The target is a regulator protein from the Bacillaceae, or possibly one domain of it. The binding site is a mostly helical surface where hydrophobic side chains lie among acidic ones.

Target sequence: MNGGNIRLLREEKGMTLNELAAQSGVSKSYISYIERGMQKNPSIAVLEKISTALGIDFIQLIETLNEPVKK

The binder is a 126-residue nanobody that starts as: QVQLVESGGGLVQAGGSLRLSCAVSGRTSSINLYGWFRQAPGKEREFVATILKKYDFPLYADSVKGRFTISRDTAKNMVFLQMNSLKIEDTALYYCAVRVKTNGIYFSIAEAYNYWGQGTQVTVSS

The predicted pose of the binder on its target:
Amino acid sequence: MNGGNIRLLREEKGMTLNELAAQSGVSKSYISYIERGMQKNPSIAVLEKISTALGIDFIQLIETLNEPVKK
Amino acid sequence: QVQLVESGGGLVQAGGSLRLSCAVSGRTSSINLYGWFRQAPGKEREFVATILKKYDFPLYADSVKGRFTISRDTAKNMVFLQMNSLKIEDTALYYCAVRVKTNGIYFSIAEAYNYWGQGTQVTVSS
Repeated sequence: MNGGNIRLLREEKGMTLNELAAQSGVSKSYISYIERGMQKNPSIAVLEKISTALGIDFIQLIETLNEPVKK
Repeated sequence: QVQLVESGGGLVQAGGSLRLSCAVSGRTSSINLYGWFRQAPGKEREFVATILKKYDFPLYADSVKGRFTISRDTAKNMVFLQMNSLKIEDTALYYCAVRVKTNGIYFSIAEAYNYWGQGTQVTVSS
């Protein structure tokens, strides 16, 4: 699971880490942990909160997390 | 357009194992998600496991992680749920479900599925 792709999605939406945390209700430290690749198996509840805050389809989020990181 | 037939349910003792199967037929080319749900008497249907068609990537409810495994046989259009270390609390009607891709946007796993089977009963006794 490529957590760096969450950072890219967040940045494409113009959101800071603080803003994603606030909108999703997921702690800033946990989102940072995911983005740095240190959480390899986030819970479905966390992923649902992130998809809601980013405004993207849940399946699209999961597909993005499994895509190779582009240079 | 899609038909789902579950099988493999039955009576099993706690600590035992059971394998559920789901035959998927019809217009399957647009399916992007396969899943299993369950409903115990007097309770709401709950998510159990899903497998993303792209990458064959599985996700599990916390209550079944480490005990249940979802898998697919792509050649036979089959989805499986291997259930190990069964508990009395796993007693439920188990439903196979799929998502045929649509233009809709869904933020939760439970809302993503649009075709459902009729269910197969799993009963775990002490």

Numbering runs sequentially along each chain, not by an antibody scheme. The nanobody's CDR3 loop lies along the target from Ile44 to Ile59, while CDR2 covers the area around target Ile62, Glu63 and Asn66. All structures and outcomes here are model predictions, not experimental findings. Each variant is made from, and compared with, the current lead, meaning the best design so far.

## Variant 1

What do N32H in CDR1 and F107Y in CDR3 do together?

Result: Predicted binding is about the same, so the starting design stays. His32 rests against target Ile59, which Asn32 only grazes. Tyr107 behaves like phenylalanine, keeping a backbone hydrogen bond to target Ser51 and lying against Ser51, Thr52, Gly55 and Ile56.

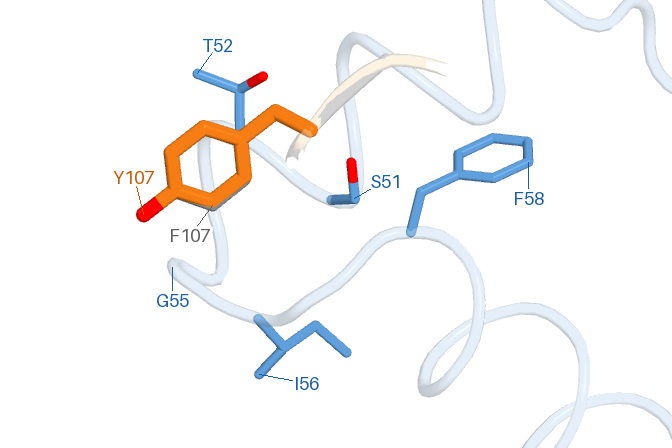
F107Y near target Ser51, Thr52, Gly55 and Ile56, with the old side chain gray, the new one orange and target residues blue. Here and below, any dashes link polar atoms that lie close in one sampled model; some don't hold up in repeat predictions, and the text doesn't count them.

## Variant 2

How does CDR3 respond to I109T and A110V?

Result: The variant is predicted to bind far worse and is dropped. In the current lead, Ile109 nestles against target Ile44 and Phe58 and hydrogen-bonds through its backbone to Glu48, which binder Ala110 brushes. The variant cannot be placed reliably on the target. Threonine may be too small and polar for this hydrophobic patch, though Val110 could contribute.

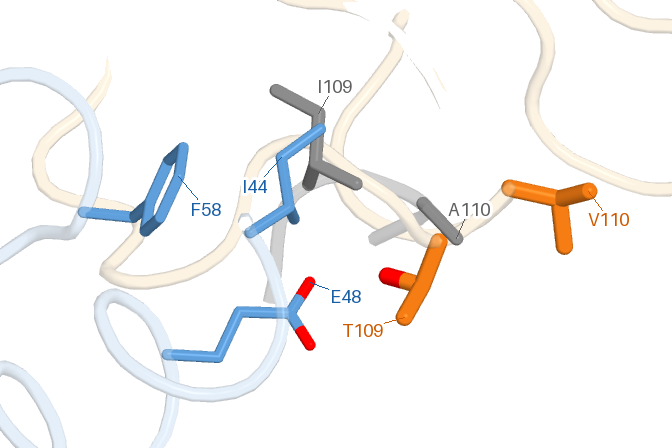
I109T and A110V laid onto the earlier design's pose, beside target Ile44, Glu48 and Phe58.

## Variant 3

What follows from P58A in CDR2 with Y106K in CDR3?

Result: The pair is expected to help, and this becomes the current lead. Binder position 58 has no lasting target contact in either form. Position 106 keeps its backbone hydrogen bonds to target Asp57 and the backbone of Phe58. Lysine's positive charge may suit the acidic Asp57, or removing proline may relax CDR2; the two effects are not separated.

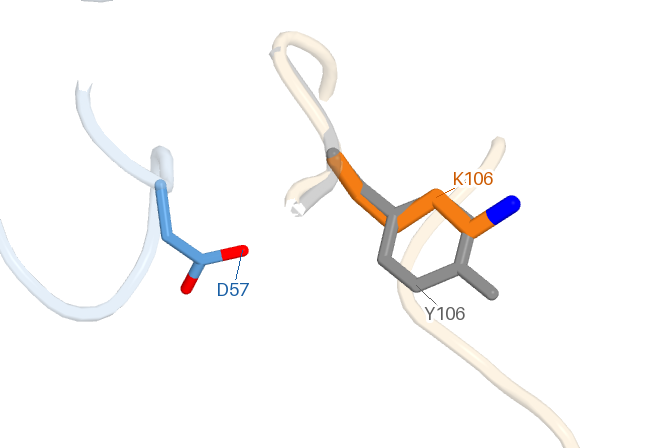
Y106K beside target Asp57.

## Variant 4

Does S108K, alone in CDR3, make a difference?

Result: It is predicted to strengthen binding and joins the current lead. Serine and lysine both lie against target Glu48, so charge complementarity is a plausible reason, although no salt bridge appears. The gain comes even though binder Phe107 loses its packing against target Ser51.

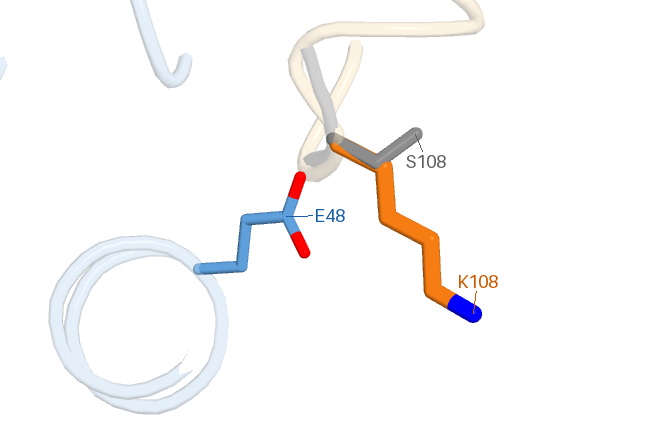
S108K beside target Glu48.

## Variant 5

What happens when R99H accompanies F107Y?

Result: The predicted effect is strongly negative, and neither is kept. His99 still touches target Ile59 but loses arginine's salt bridge to Asp57. Tyr107 retains the ring's contacts and adds packing against target Ser51. The lost bridge is the likely cause, since histidine is shorter than arginine and mostly uncharged.

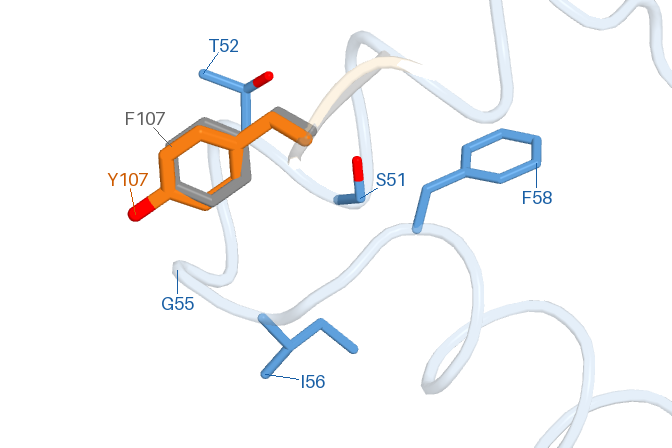
F107Y among target Ser51, Thr52, Gly55 and Ile56.

## Variant 6

How do K106Y and F107H fare?

Result: This variant underperforms in silico and is set aside. Tyr106 preserves the backbone bonds to target Asp57 and Phe58, and His107 even adds hydrogen bonds to the target backbone at Ser51 and Ile56. These may not repay the cost of taking a polar ring out of water, and losing the charge of Lys106 may also matter.

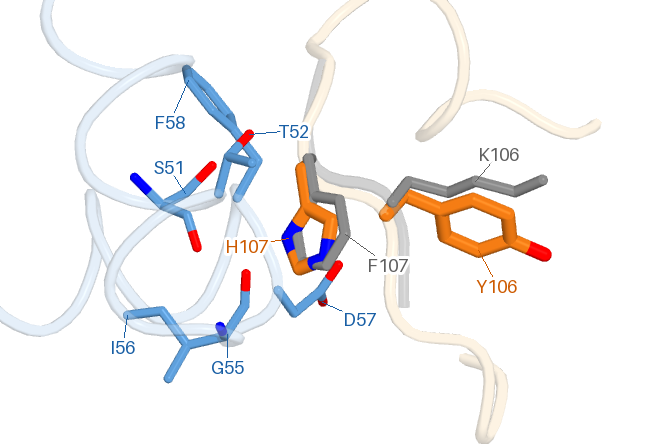
F107H and K106Y with target Ser51, Thr52, Ile56, Asp57 and Phe58.

## Variant 7

What about two asparagines in CDR3, K106N and I109N?

Result: They are expected to hurt badly, so the current lead stands. No dependable pose emerges, leaving the new contacts unknown. As in variant 2, a polar residue replaces the isoleucine that covers target Ile44 and Phe58. This suggests that position 109 needs a hydrophobic side chain, though neither variant changes it alone.

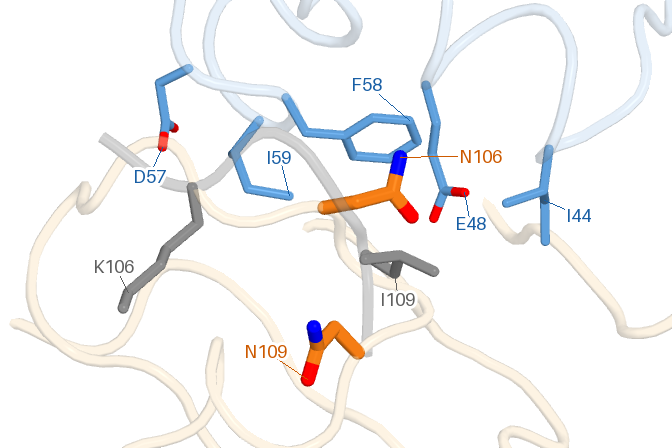
K106N and I109N laid onto the earlier design's pose, near target Ile44, Glu48, Asp57 and Phe58.

## Variant 8

What does F107Y do by itself?

Result: It performs about equally in silico and is not adopted. Both rings contact target Thr52, Gly55 and Ile56, and the backbone bond to Ser51 persists. Variant 5 differs from this one only by R99H, so its large loss points to that mutation.

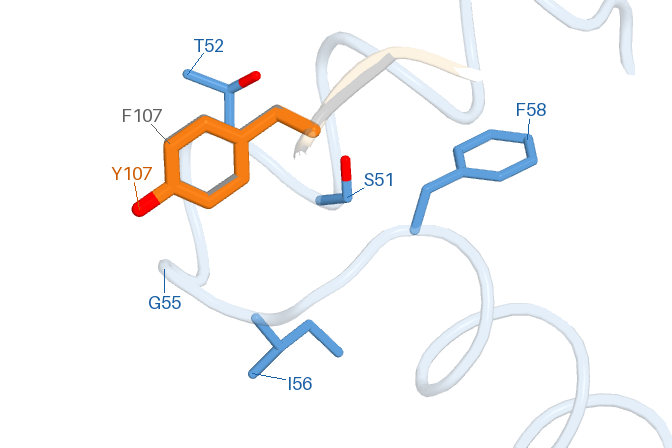
F107Y against target Thr52, Gly55 and Ile56.

## Variant 9

Where does K106Y with F107L leave the design?

Result: It is predicted to bind far worse, and both mutations are discarded. Tyr106 keeps its backbone bonds, but Leu107 touches only target Thr52, losing Gly55, Ile56 and the bond to Ser51. Variant 6 also carries K106Y and suffers less, suggesting that a flat ring fits here better than a branched chain.

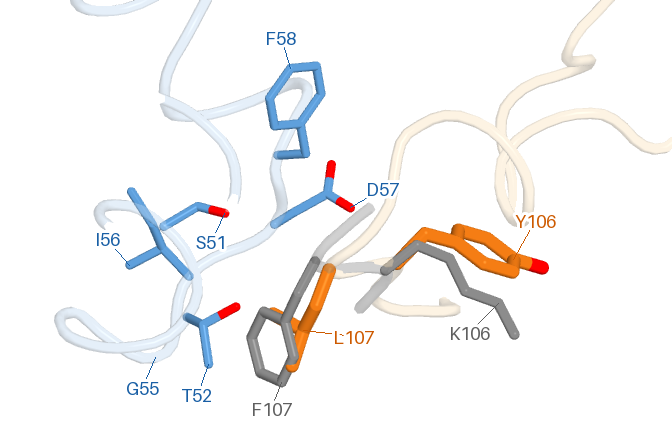
F107L and K106Y with target Ser51, Thr52, Gly55, Ile56 and Asp57.

## Variant 10

What comes of Y55I in CDR2 and G104E in CDR3?

Result: The variant outperforms the current lead in silico and replaces it. Ile55 keeps tyrosine's contacts with target Glu63 and Asn66 but gives up Glu67. Glu104, like glycine, only skims target Asp57. Binder Leu52 trades target Glu63 for Ile59, which binder Arg99 stops touching. That more hydrophobic pairing may help, but neither mutation can be credited alone.

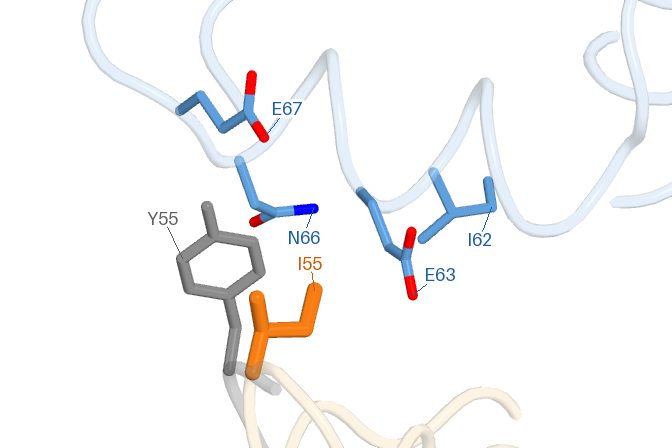
Y55I near target Ile62, Glu63, Asn66 and Glu67.

## Variant 11

How does the interface take K54H and F107W?

Result: The pair is predicted to weaken binding greatly and is dropped. Lys54 lies against target Glu63, whereas histidine scarcely reaches it. Trp107 keeps the backbone bond to target Ser51 but loses packing with Ser51 and Ile56, and binder Ile105 picks up Ile56. Lost charge attraction, an oversized ring or both could be responsible.

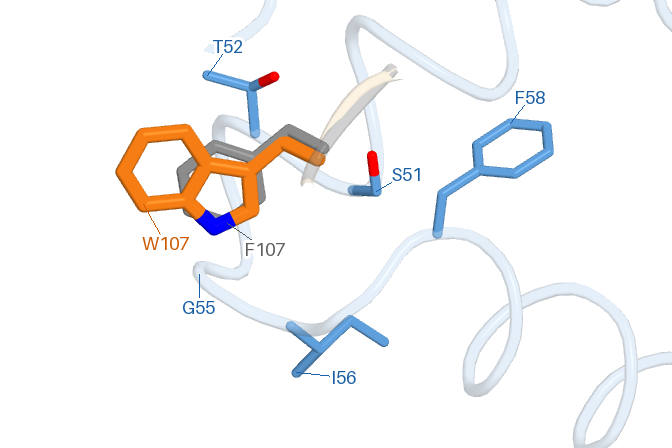
F107W beside target Ser51, Thr52, Gly55 and Ile56.

## Variant 12

What is the effect of L52T in CDR2?

Result: The predicted effect is negative, so leucine stays. Leu52 sits against target Ile59 and Ile62, while threonine makes only glancing contact with Ile59 and Glu63. A shorter, more polar side chain probably leaves these isoleucines poorly covered.

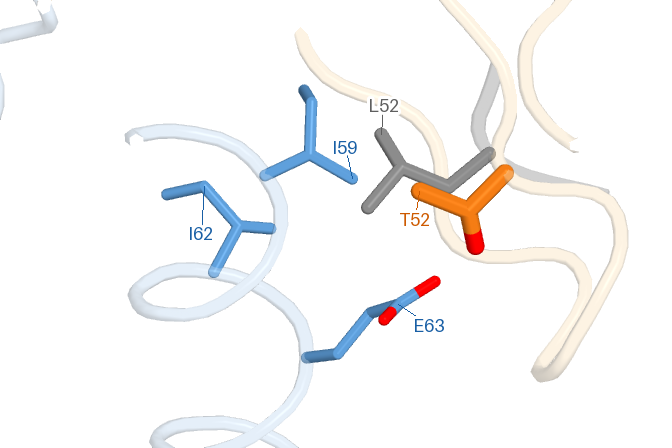
L52T near target Ile59, Ile62 and Glu63.

## Variant 13

Do N103D and A112S in CDR3 alter the picture?

Result: Expected binding hardly moves, and neither is carried forward. Position 103 has no stable target contact as asparagine or aspartate. Ser112 gains only a faint touch on target Ile59, consistent with both positions being peripheral.

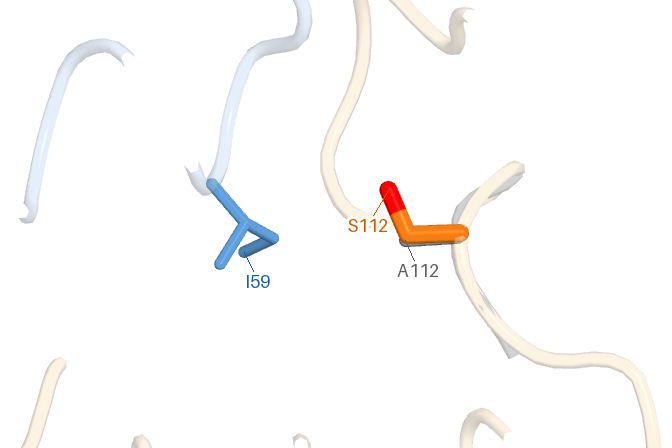
A112S near target Ile59.

## Variant 14

What if F57I in CDR2 joins F107Y?

Result: The variant ties with the current lead in silico and is not kept. Binder Phe57 contacts target Met1, Ile62 and Asn66, but isoleucine retains only Asn66. Binder Ile55 now reaches target Ile62, which may compensate. Tyr107 keeps all of phenylalanine's contacts.

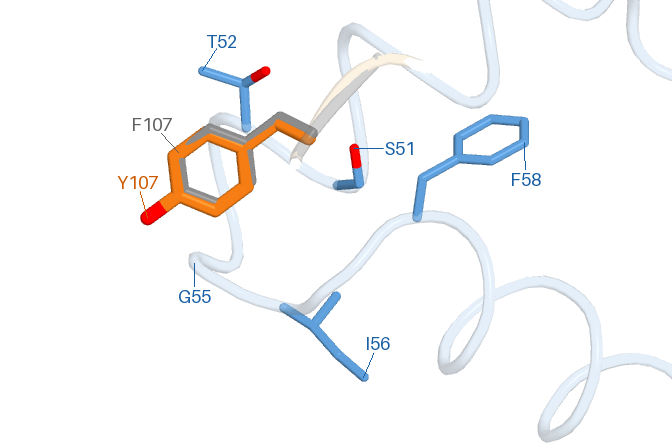
F107Y with target Ser51, Thr52, Gly55 and Ile56.

## Variant 15

How does F107Y alone fare now that the current lead carries Ile55 and Glu104?

Result: Its predicted effect is neutral, and Phe107 remains. Tyrosine loses packing against target Ser51 but holds the backbone bond to it, along with the contacts to Thr52, Gly55 and Ile56. Its hydroxyl gains no hydrogen bond to the target.

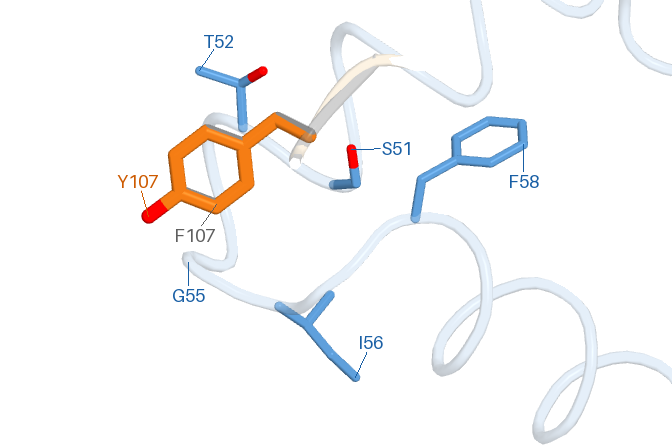
F107Y next to target Ser51, Thr52, Gly55 and Ile56.

## Variant 16

What do the opposite swaps F107Y and Y113F produce?

Result: Binding is predicted to stay level, leaving the current lead in place. Tyr107 behaves as in variant 15, and neither ring at position 113 steadily meets the target. Binder Leu59 gains contact with target Ile44, without evident benefit.

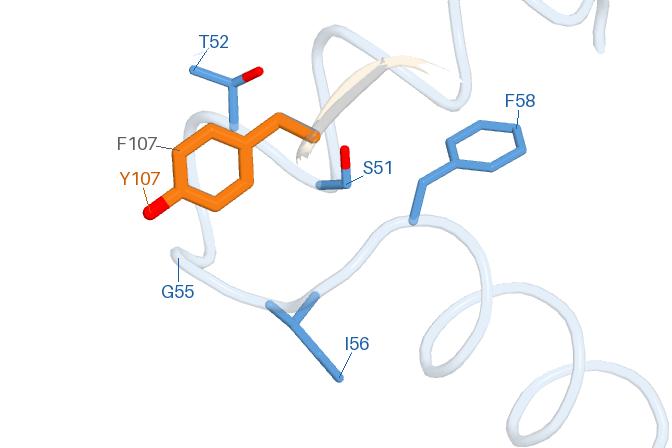
F107Y alongside target Ser51, Thr52, Gly55 and Ile56.

## Variant 17

How do L59W in CDR2 and I105L in CDR3 play out?

Result: They are expected to hurt and are not retained. Binder Leu59 contacts target Phe58 and Ile62; tryptophan spreads over Met1, Ser43, Ile44, Leu47 and Ile62 but leaves Phe58. Leu105 only grazes target Gly55 and Asp57, where isoleucine rests on Asp57, and binder Leu52 loses target Ile59. The wider reach apparently fails to offset the disturbed packing.

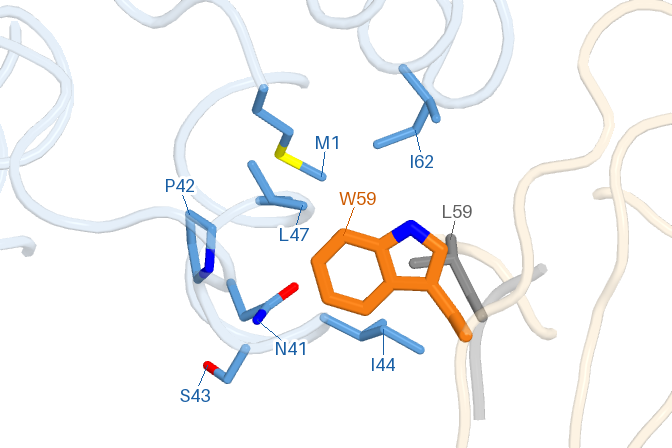
L59W among target Met1, Ser43, Ile44, Leu47 and Ile62.

## Variant 18

What happens with L33F in CDR1 and F107G?

Result: The variant underperforms by a wide margin in silico and is rejected. Gly107 loses all of phenylalanine's contacts and merely brushes target Asp57. The binder shifts, with position 33 moving from target Ile59 to Ile62, Glu63 and Asn66, and binder Leu52 and Lys54 reaching target Asn66. Removing the ring may unseat CDR3, though the bulkier Phe33 could also drive the shift.

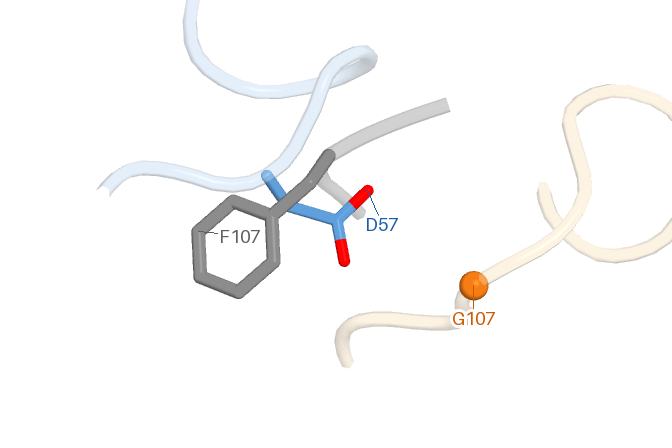
F107G near target Asp57, with the old binder laid onto the new pose.

## Variant 19

What does A112S do on its own?

Result: It is expected neither to help nor to hurt, so alanine stays. Ala112 has no persistent target contact, and serine only skims target Ile59, apparently too lightly to matter.

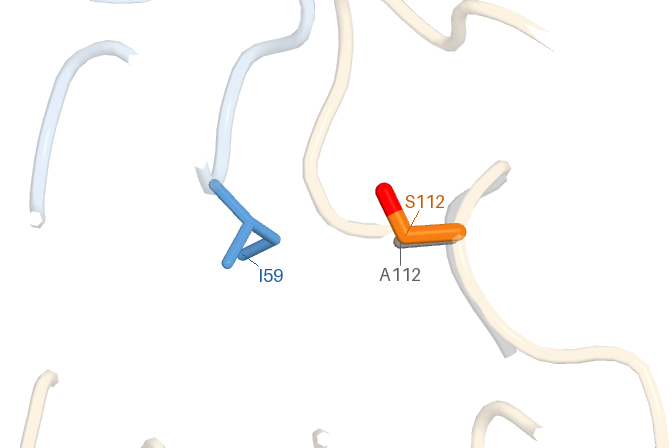
A112S beside target Ile59.

## What this target wants

The best design is variant 10, which carries Y55I, P58A, G104E, Y106K and S108K. It is predicted to bind far better than the start, with moderate confidence in its modelled interface.

Final sequence: QVQLVESGGGLVQAGGSLRLSCAVSGRTSSINLYGWFRQAPGKEREFVATILKKIDFALYADSVKGRFTISRDTAKNMVFLQMNSLKIEDTALYYCAVRVKTNEIKFKIAEAYNYWGQGTQVTVSS

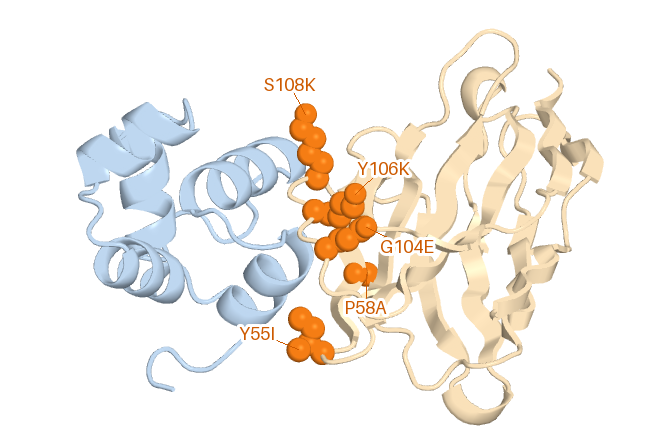
The whole final complex, with the target pale blue, the binder pale orange and side chains that differ from the start as orange spheres.

The predictions favor a six-membered aromatic ring at binder position 107, where phenylalanine and tyrosine serve equally against target Thr52, Gly55 and Ile56. They also favor hydrophobic cover from Leu52 over target Ile59 and Ile62. Paired mutations suggest the same for Ile109 over target Ile44 and Phe58, and for Leu59 over target Phe58 and Ile62.

Around this core, the predictions favor positive side chains near the target's acids: Arg99 for its salt bridge to target Asp57, and Lys108 beside target Glu48. Binder Lys106 and Lys54 fit the pattern, though neither is tested alone, and the retained Glu104 shows that an acid can be tolerated at the edge. Backbone hydrogen bonds from binder positions 106, 107 and 109 complete the modelled interface.

The clearest changes to avoid are histidine at binder position 99 and threonine at 52. With less certainty, the predictions also disfavor polar residues at 109, tryptophan at 59, and histidine, leucine, tryptophan or glycine at 107.